Client: The target is a DUF892 family protein: MNKIGLALRELYRAEEELADEYVKVGERLAAEHDIWYECKRFAEECHLHADAIRPVAARYEEQLAPADDSEVGETTTAALRHKLSELLGRRPESGLLLLRSLRQLYLQAQEVSFHWLIAGQLAQATRDQELLTLVDELHRETLTQIKWLKTQAKVASPQALVVGSRS

The starting nanobody is: EVQLAESGGGLVEPGGSLRLSCAASGRVSSFYAMGWGRQAPGKQRELVATIIRNGFTFYVDSVKGRFTISRDNAKNTVYLQMNSLKPEDTAVYYCNAKGLDDSFKRYDSWGQGTQVTVSS

The two are predicted to dock like this:
Amino acid sequence: MNKIGLALRELYRAEEELADEYVKVGERLAAEHDIWYECKRFAEECHLHADAIRPVAARYEEQLAPADDSEVGETTTAALRHKLSELLGRRPESGLLLLRSLRQLYLQAQEVSFHWLIAGQLAQATRDQELLTLVDELHRETLTQIKWLKTQAKVASPQALVVGSRS
Amino acid sequence: EVQLAESGGGLVEPGGSLRLSCAASGRVSSFYAMGWGRQAPGKQRELVATIIRNGFTFYVDSVKGRFTISRDNAKNTVYLQMNSLKPEDTAVYYCNAKGLDDSFKRYDSWGQGTQVTVSS
């Protein structure tokens, strides 16, 4: 068992799950163009990060399936989540729903960032220049996502929790 | 919606060079990856080079050091510089683009291909 390969598998999974969450939030909030646009961009970044991790993981004996193939079980669970999201999305949008969505994205983005931090340490310890370059380039994008999410939460929270909910 | 037009293929001697071009068109707000795949007779298509939105590049081992993928944003074009060509590189080369459309659906589009033949 290659422990570095397993660590990269965890990063890969976290990136694909974050991409899925960006898609859900972007679809739910499609009428809010700025949120829709950034969710689309960030979902693409997560897919790009996952695609970039696959060949590196293979060097550590970890074969990661392409996102489409790895989603068989996810497809069934995703169908159930999608149906539930459709029911919730039929309600008028509320500030609390927005805050909950931002919180979930933030927590998942922080999980991804933690996995990048570990990958960077592994790259240095093994002198793996390819992995180190990947971490330097792609972790920065995850950090930008986190900064944006914090900004959105700062903007949204007084409106939702002090001024009053809007349905 | 994404249309990809390859050019630059041809016949070249072993050790020679070719530069493939892929012009992208259509309304796509972003790509997360563009690349080149190839399909030799009787074989499955394989992706051989990829460039991602931030400029980072990936190559399959058989072409590392010989092929270079690059992007020209002003021309909306992706290039594959192929040096030190071998008979094994003979294939139809296809441009590839991946991303999300405005409905958050993944797309993985391929061009029509350009023939590269390496022989004496």
């Amino acid at each position: 068992m290659n422990k570095i390969g397993l660590a990269l598998r965890e990063l890969y999974r976290a990136e694909e799950e974050l991409a899925d969450e960006y898609v859900k939030v972007g679809e739910r909030l499609a009428a809010e163009h700025d949120i829709w646009y950034e969710c689309k961009r960030f979902a693409e970044e997560c897919h790009l990060h996952a695609d970039a991790i696959r060949p590196v993981a293979a060097r550590y004996e970890e074969q990661l399936a392409p996102a489409d193939d790895s989603e068989v079980g996810e497809t069934t669970t995703a169908a159930l989540r999608h149906k539930l999201s459709e029911l919730l999305g039929r309600r008028p949008e509320s500030g609390l729903l927005l805050l909950r969505s931002l919180r979930q994205l933030y927590l998942q983005a922080q999980e991804v960032s933690f996995h990048w931090l570990i990958a960077g340490q592994l790259a240095q310890a093994t002198r793996d220049q390819e992995l180190l370059t990947l971490v330097d380039e792609l972790h920065r994008e995850t950090l930008t996502q986190i900064k944006w999410l914090k900004t959105q939460a700062k903007v949204a929270s007084p409106q939702a929790l002090v001024v009053g909910s809007r349905s | 919606e994404v249309q990809l037009a390859e050019s630059g293929g041809g016949l070249v001697e072993p050790g020679g060079s070719l530069r493939l071009s892929c012009a992208a068109s259509g309304r796509v707000s972003s790509f997360y990856a563009m690349g080149w795949g190839r399909q030799a007779p009787g074989k499955q298509r394989e992706l051989v080079a990829t460039i991602i939105r931030n400029g980072f590049t990936f190559y399959v081992d058989s072409v590392k050091g010989r092929f270079t993928i690059s992007r020209d944003n002003a021309k909306n074009t992706v290039y594959l510089q192929m040096n030190s060509l071998k008979p094994e590189d003979t294939a139809v080369y296809y441009c590839n683009a991946k991303g999300l459309d405005d409905s958050f659906k993944r797309y993985d589009s391929w061009g029509q291909g350009t023939q590269v033949t390496v022989s004496s």

Consultant: Every structure and binding effect discussed here comes from computation rather than measurement.

Client: Numbering sequentially along each chain, what does F56L in the binder's CDR2 do?

Consultant: It is predicted to be neutral. Phe56 rests against target Thr133 and Leu134, whereas leucine reaches Glu137 and Leu138. One patch of contact seems to compensate for the other, and the starting design remains the running best.

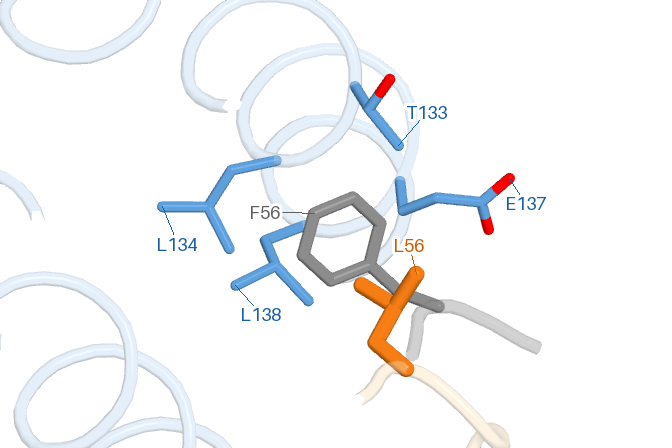
F56L near target Thr133, Leu134, Glu137 and Leu138, with the old side chain gray, the new one orange and target residues blue. Throughout, dashed lines are the polar contacts of just the one model drawn; the text goes by what most predictions agree on, which may be fewer bonds.

Client: What about F104Q in CDR3?

Consultant: Predicted affinity decreases sharply. Phe104 nestles among target Val23, Gly26, Trp36, Cys39 and Lys40, and with glutamine the binder cannot be placed reliably. A polar amide is probably a poor replacement for a ring in that largely nonpolar site.

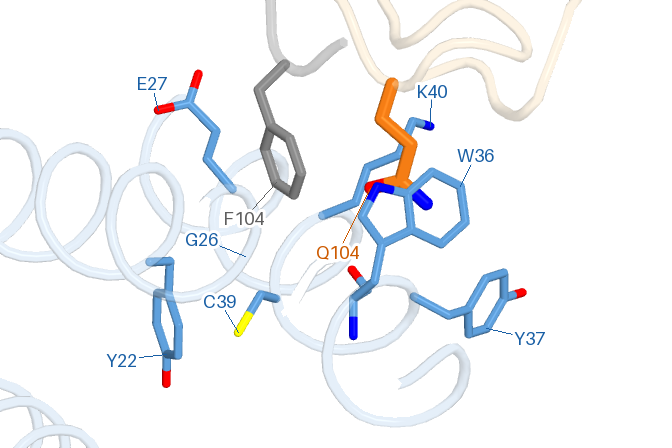
F104Q overlaid on the earlier pose, with target Gly26, Trp36, Cys39 and Lys40.

Client: And R106F, in the same loop?

Consultant: This substitution is expected to reduce affinity. Arg106 lies against target His47, while the variant's binding mode is uncertain. The target is acidic nearby, so losing the positive charge may matter.

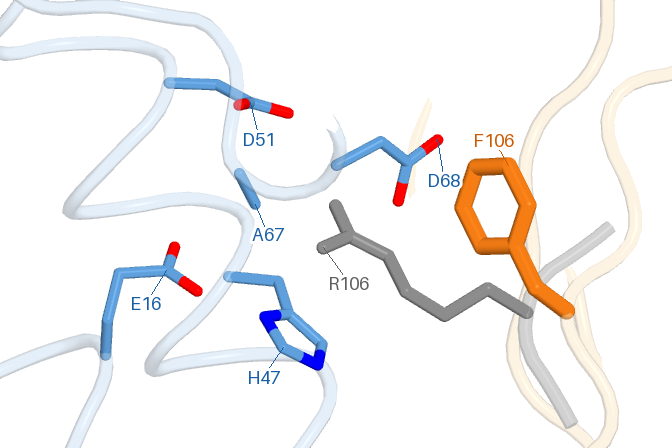
R106F overlaid on the earlier pose, with target Glu16, His47 and Asp51.

Client: How does L100F in CDR3 fare?

Consultant: It is predicted to be strongly deleterious. Leu100 touches target Ala43, Glu44 and His47, and its backbone hydrogen-bonds to Lys40 and Glu44. No dependable complex emerges with phenylalanine, whose bulk may keep the loop from sitting so close to the helix.

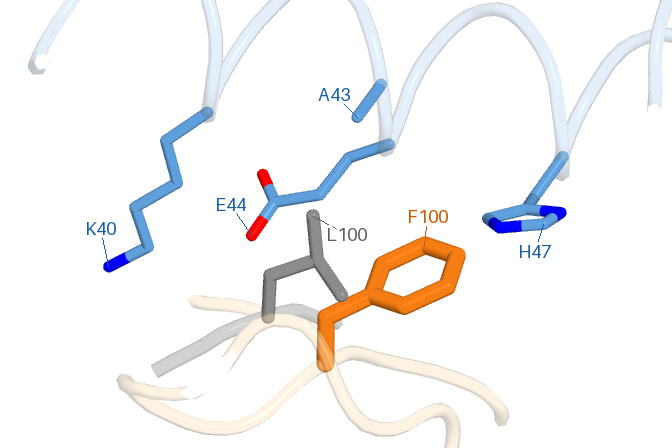
L100F beside target Lys40, Ala43, Glu44 and His47.

Client: What happens with Y32F in CDR1?

Consultant: The predicted effect is negative. Tyr32 lies across target Glu44, His47 and Leu48, but the variant's contacts are unresolved. Only the hydroxyl is removed, which suggests that this polar tip contributes.

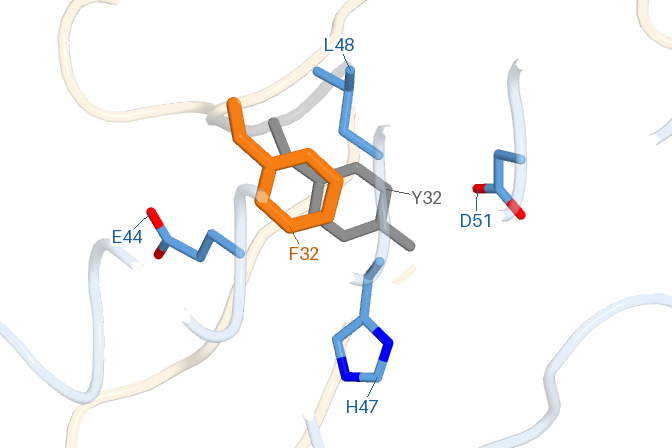
Y32F with target Glu44, His47, Leu48 and Asp51.

Client: And Y32N?

Consultant: Predicted affinity decreases greatly, and the variant has no clear docking arrangement. Asparagine is polar, but probably too short to cover the stretch of helix that tyrosine does.

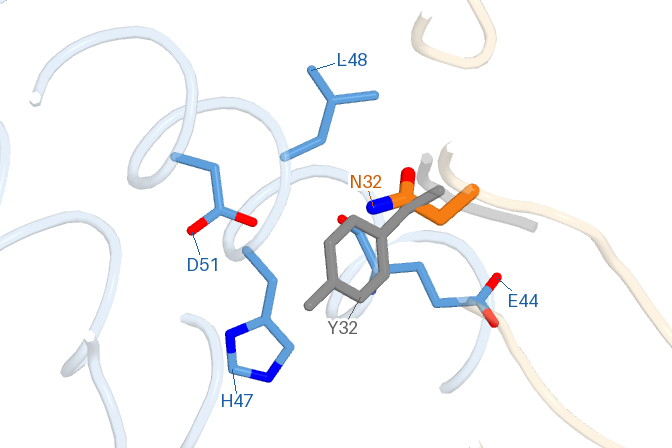
Y32N overlaid on the earlier pose, with target Glu44, His47, Leu48 and Asp51.

Client: What does F104I do?

Consultant: It is expected to reduce affinity substantially. With the ring beside target Trp36 gone, the binder's position becomes uncertain. Isoleucine is also hydrophobic, so the site appears to need size or a flat aromatic shape as well.

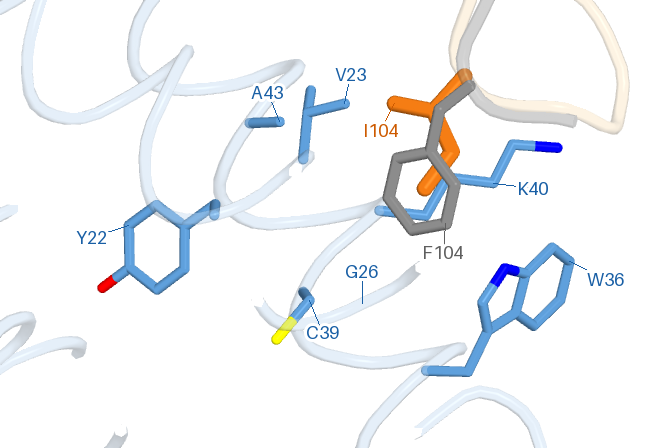
F104I among target Val23, Gly26, Trp36, Cys39 and Lys40.

Client: How about F104G?

Consultant: The predicted effect is strongly negative. Glycine removes the side chain that fills the site, and no trustworthy placement results. It may also make CDR3 floppier.

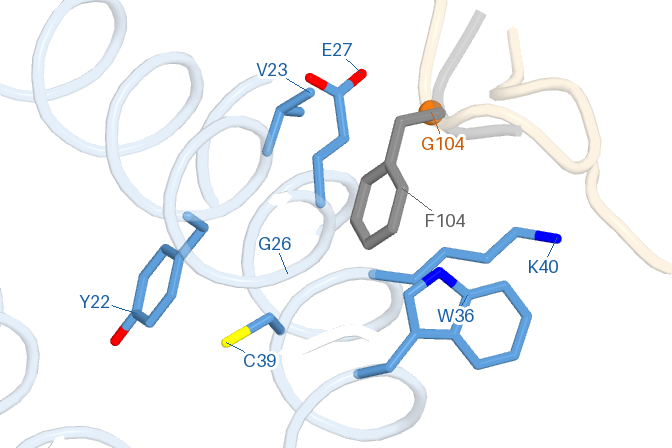
F104G with target Val23, Gly26, Trp36, Cys39 and Lys40.

Client: What comes of F58I in CDR2?

Consultant: Predicted affinity is essentially unchanged. Phe58 contacts target Ala52 and Leu134; isoleucine keeps only Ala52, and binder Asp61 comes near the like-charged target Glu130. The ring seems dispensable here, but the substitution is not kept.

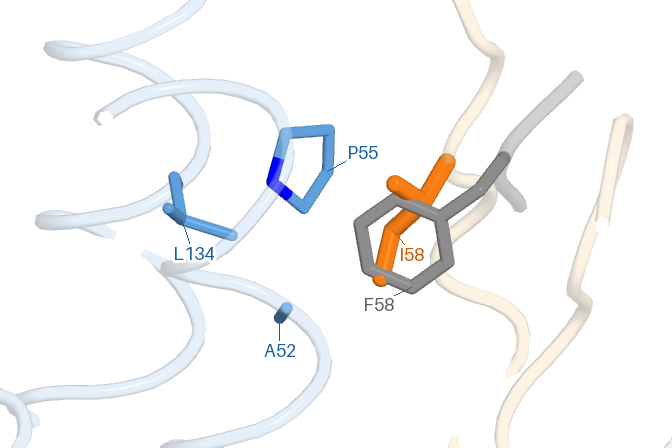
F58I near target Ala52, Pro55 and Leu134.

Client: And R106N?

Consultant: That variant is predicted to be deleterious. Its pose is too doubtful to say what replaces arginine's contact with target His47. Asparagine and phenylalanine both lack arginine's reach and charge, either of which could explain the losses.

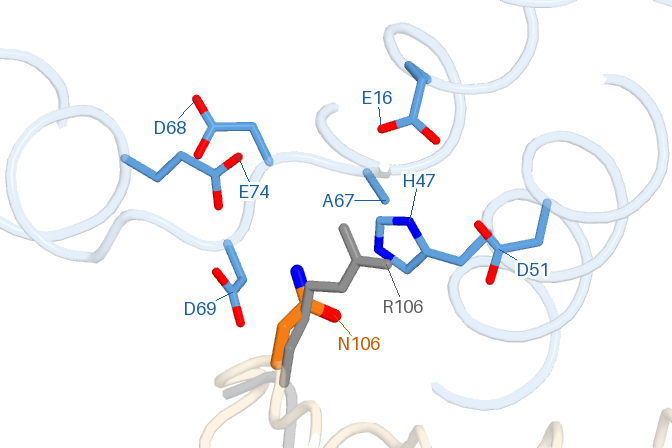
R106N with target Glu16, His47, Asp51 and Asp69.

Client: What is the effect of F58Q?

Consultant: Predicted affinity increases greatly. Glutamine gives up target Leu134, but stays against Ala52 and hydrogen-bonds to its backbone. Isoleucine touches Ala52 too without benefit, so the hydrogen bond is the likely gain. This variant becomes the running best.

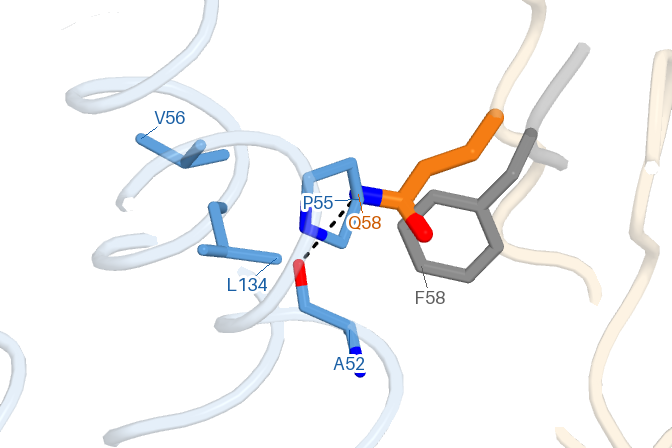
F58Q beside target Ala52, Pro55, Val56 and Leu134.

Client: On that background, what does F104D do?

Consultant: It is predicted to be highly deleterious. In the running best, Phe104 meets target Val23, Gly26, Glu27, Trp36 and Lys40, whereas the variant has no convincing fit. Burying a carboxylate there is probably costly, and Glu27 may repel it.

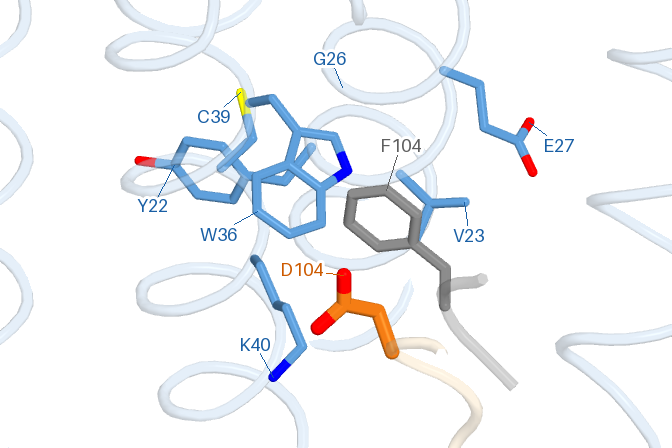
F104D overlaid on the earlier pose, with target Val23, Gly26, Glu27, Trp36 and Lys40.

Client: How does Y32R compare with the running best?

Consultant: It is expected to reduce affinity. Arginine keeps target Glu44 and Leu48, trades His47 for Glu45, and forms a salt bridge with Glu141. Binder Leu100 gains contact with target Lys40 and a backbone hydrogen bond to Glu44, while binder Asp102 forms a salt bridge with that lysine. These gains do not explain the result, though losing tyrosine's fit against His47 may outweigh them.

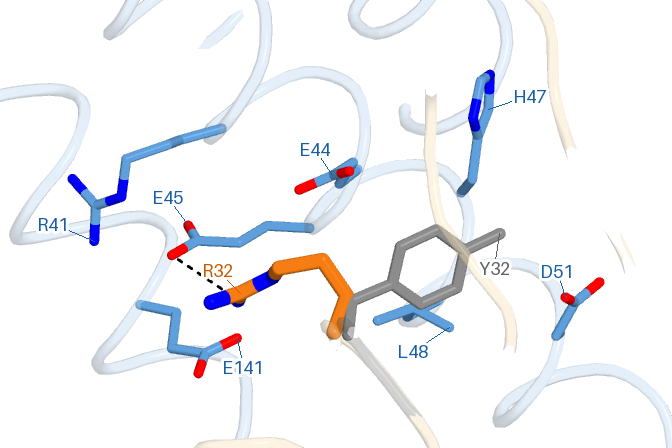
Y32R with target Glu44, Glu45, His47, Leu48 and Glu141.

Client: What about F104S?

Consultant: Predicted affinity decreases steeply, and the binding geometry is left undetermined. Small, polar serine presumably cannot fill the space that phenylalanine occupies between target Val23 and Trp36.

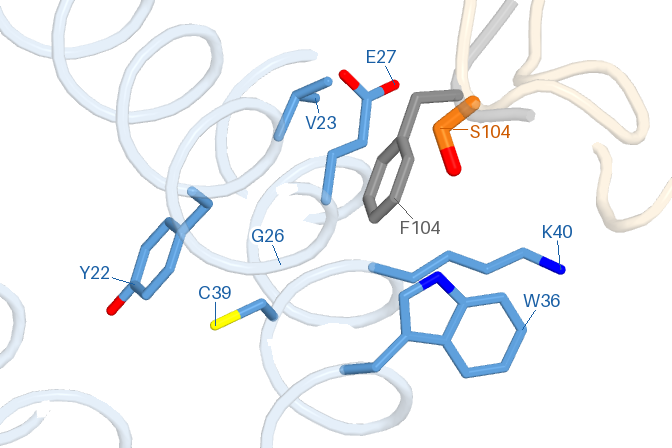
F104S among target Val23, Gly26, Glu27, Trp36 and Lys40.

Client: And I52Y in CDR2?

Consultant: This substitution is expected to enhance affinity. Ile52 touches only target Leu48. Tyrosine retains that contact, extends to target Asp51 and Ala52, and hydrogen-bonds to the Ala52 backbone. Binder Arg53 also gains a hydrogen bond to the backbone of target Arg41. A longer side chain with a polar tip seems to suit this helix, and the variant becomes the running best.

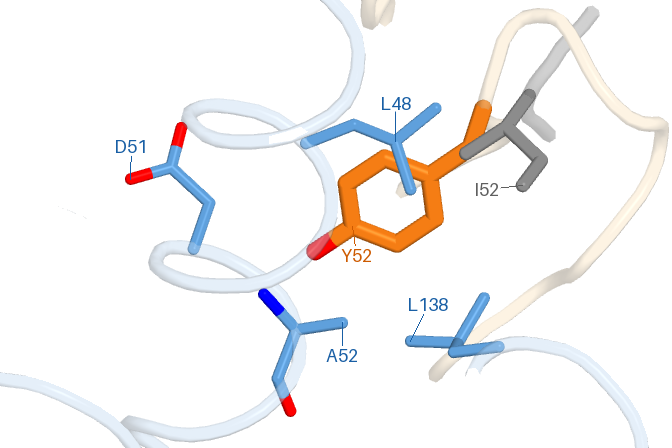
I52Y beside target Leu48, Asp51, Ala52 and Leu138.

Client: Where does that leave the design?

Consultant: The overall best carries F58Q and I52Y, with a confidently modelled interface and much higher predicted affinity than the start. Its sequence is: EVQLAESGGGLVEPGGSLRLSCAASGRVSSFYAMGWGRQAPGKQRELVATIYRNGFTQYVDSVKGRFTISRDNAKNTVYLQMNSLKPEDTAVYYCNAKGLDDSFKRYDSWGQGTQVTVSS

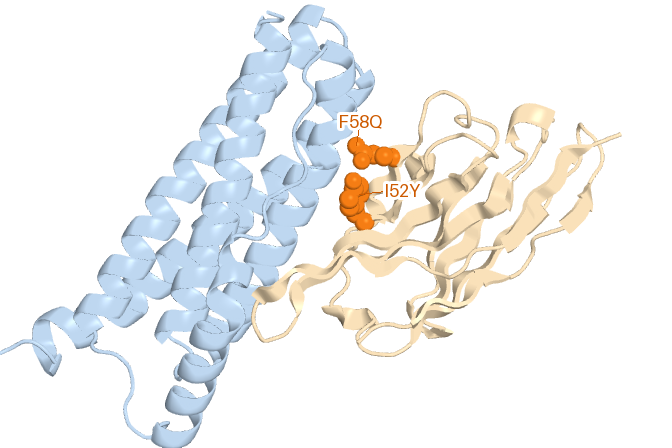
The whole final complex, with the target pale blue, the binder pale orange and the side chains from I52Y and F58Q as orange spheres.

Client: What does this target want from a binder?

Consultant: The predictions favor a CDR3 with Phe104 in the site around target Val23 and Trp36, Leu100 close against target Ala43 and Glu44, and a long, positive side chain at 106. In the final model, binder Arg106 hydrogen-bonds to target His47 and forms a salt bridge with Asp51. In CDR1 they favor Tyr32, which covers target Glu44, His47 and Leu48 and, in that model, hydrogen-bonds to Asp51.

In CDR2, they favor side chains that both touch target Ala52 and hydrogen-bond to its backbone, as binder Tyr52 and Gln58 do. Position 56 accepts phenylalanine or leucine.

They argue against nonaromatic replacements for Phe104, a bulky ring at 100, uncharged residues at 106, and giving up the ring or hydroxyl of Tyr32, even in exchange for a salt bridge.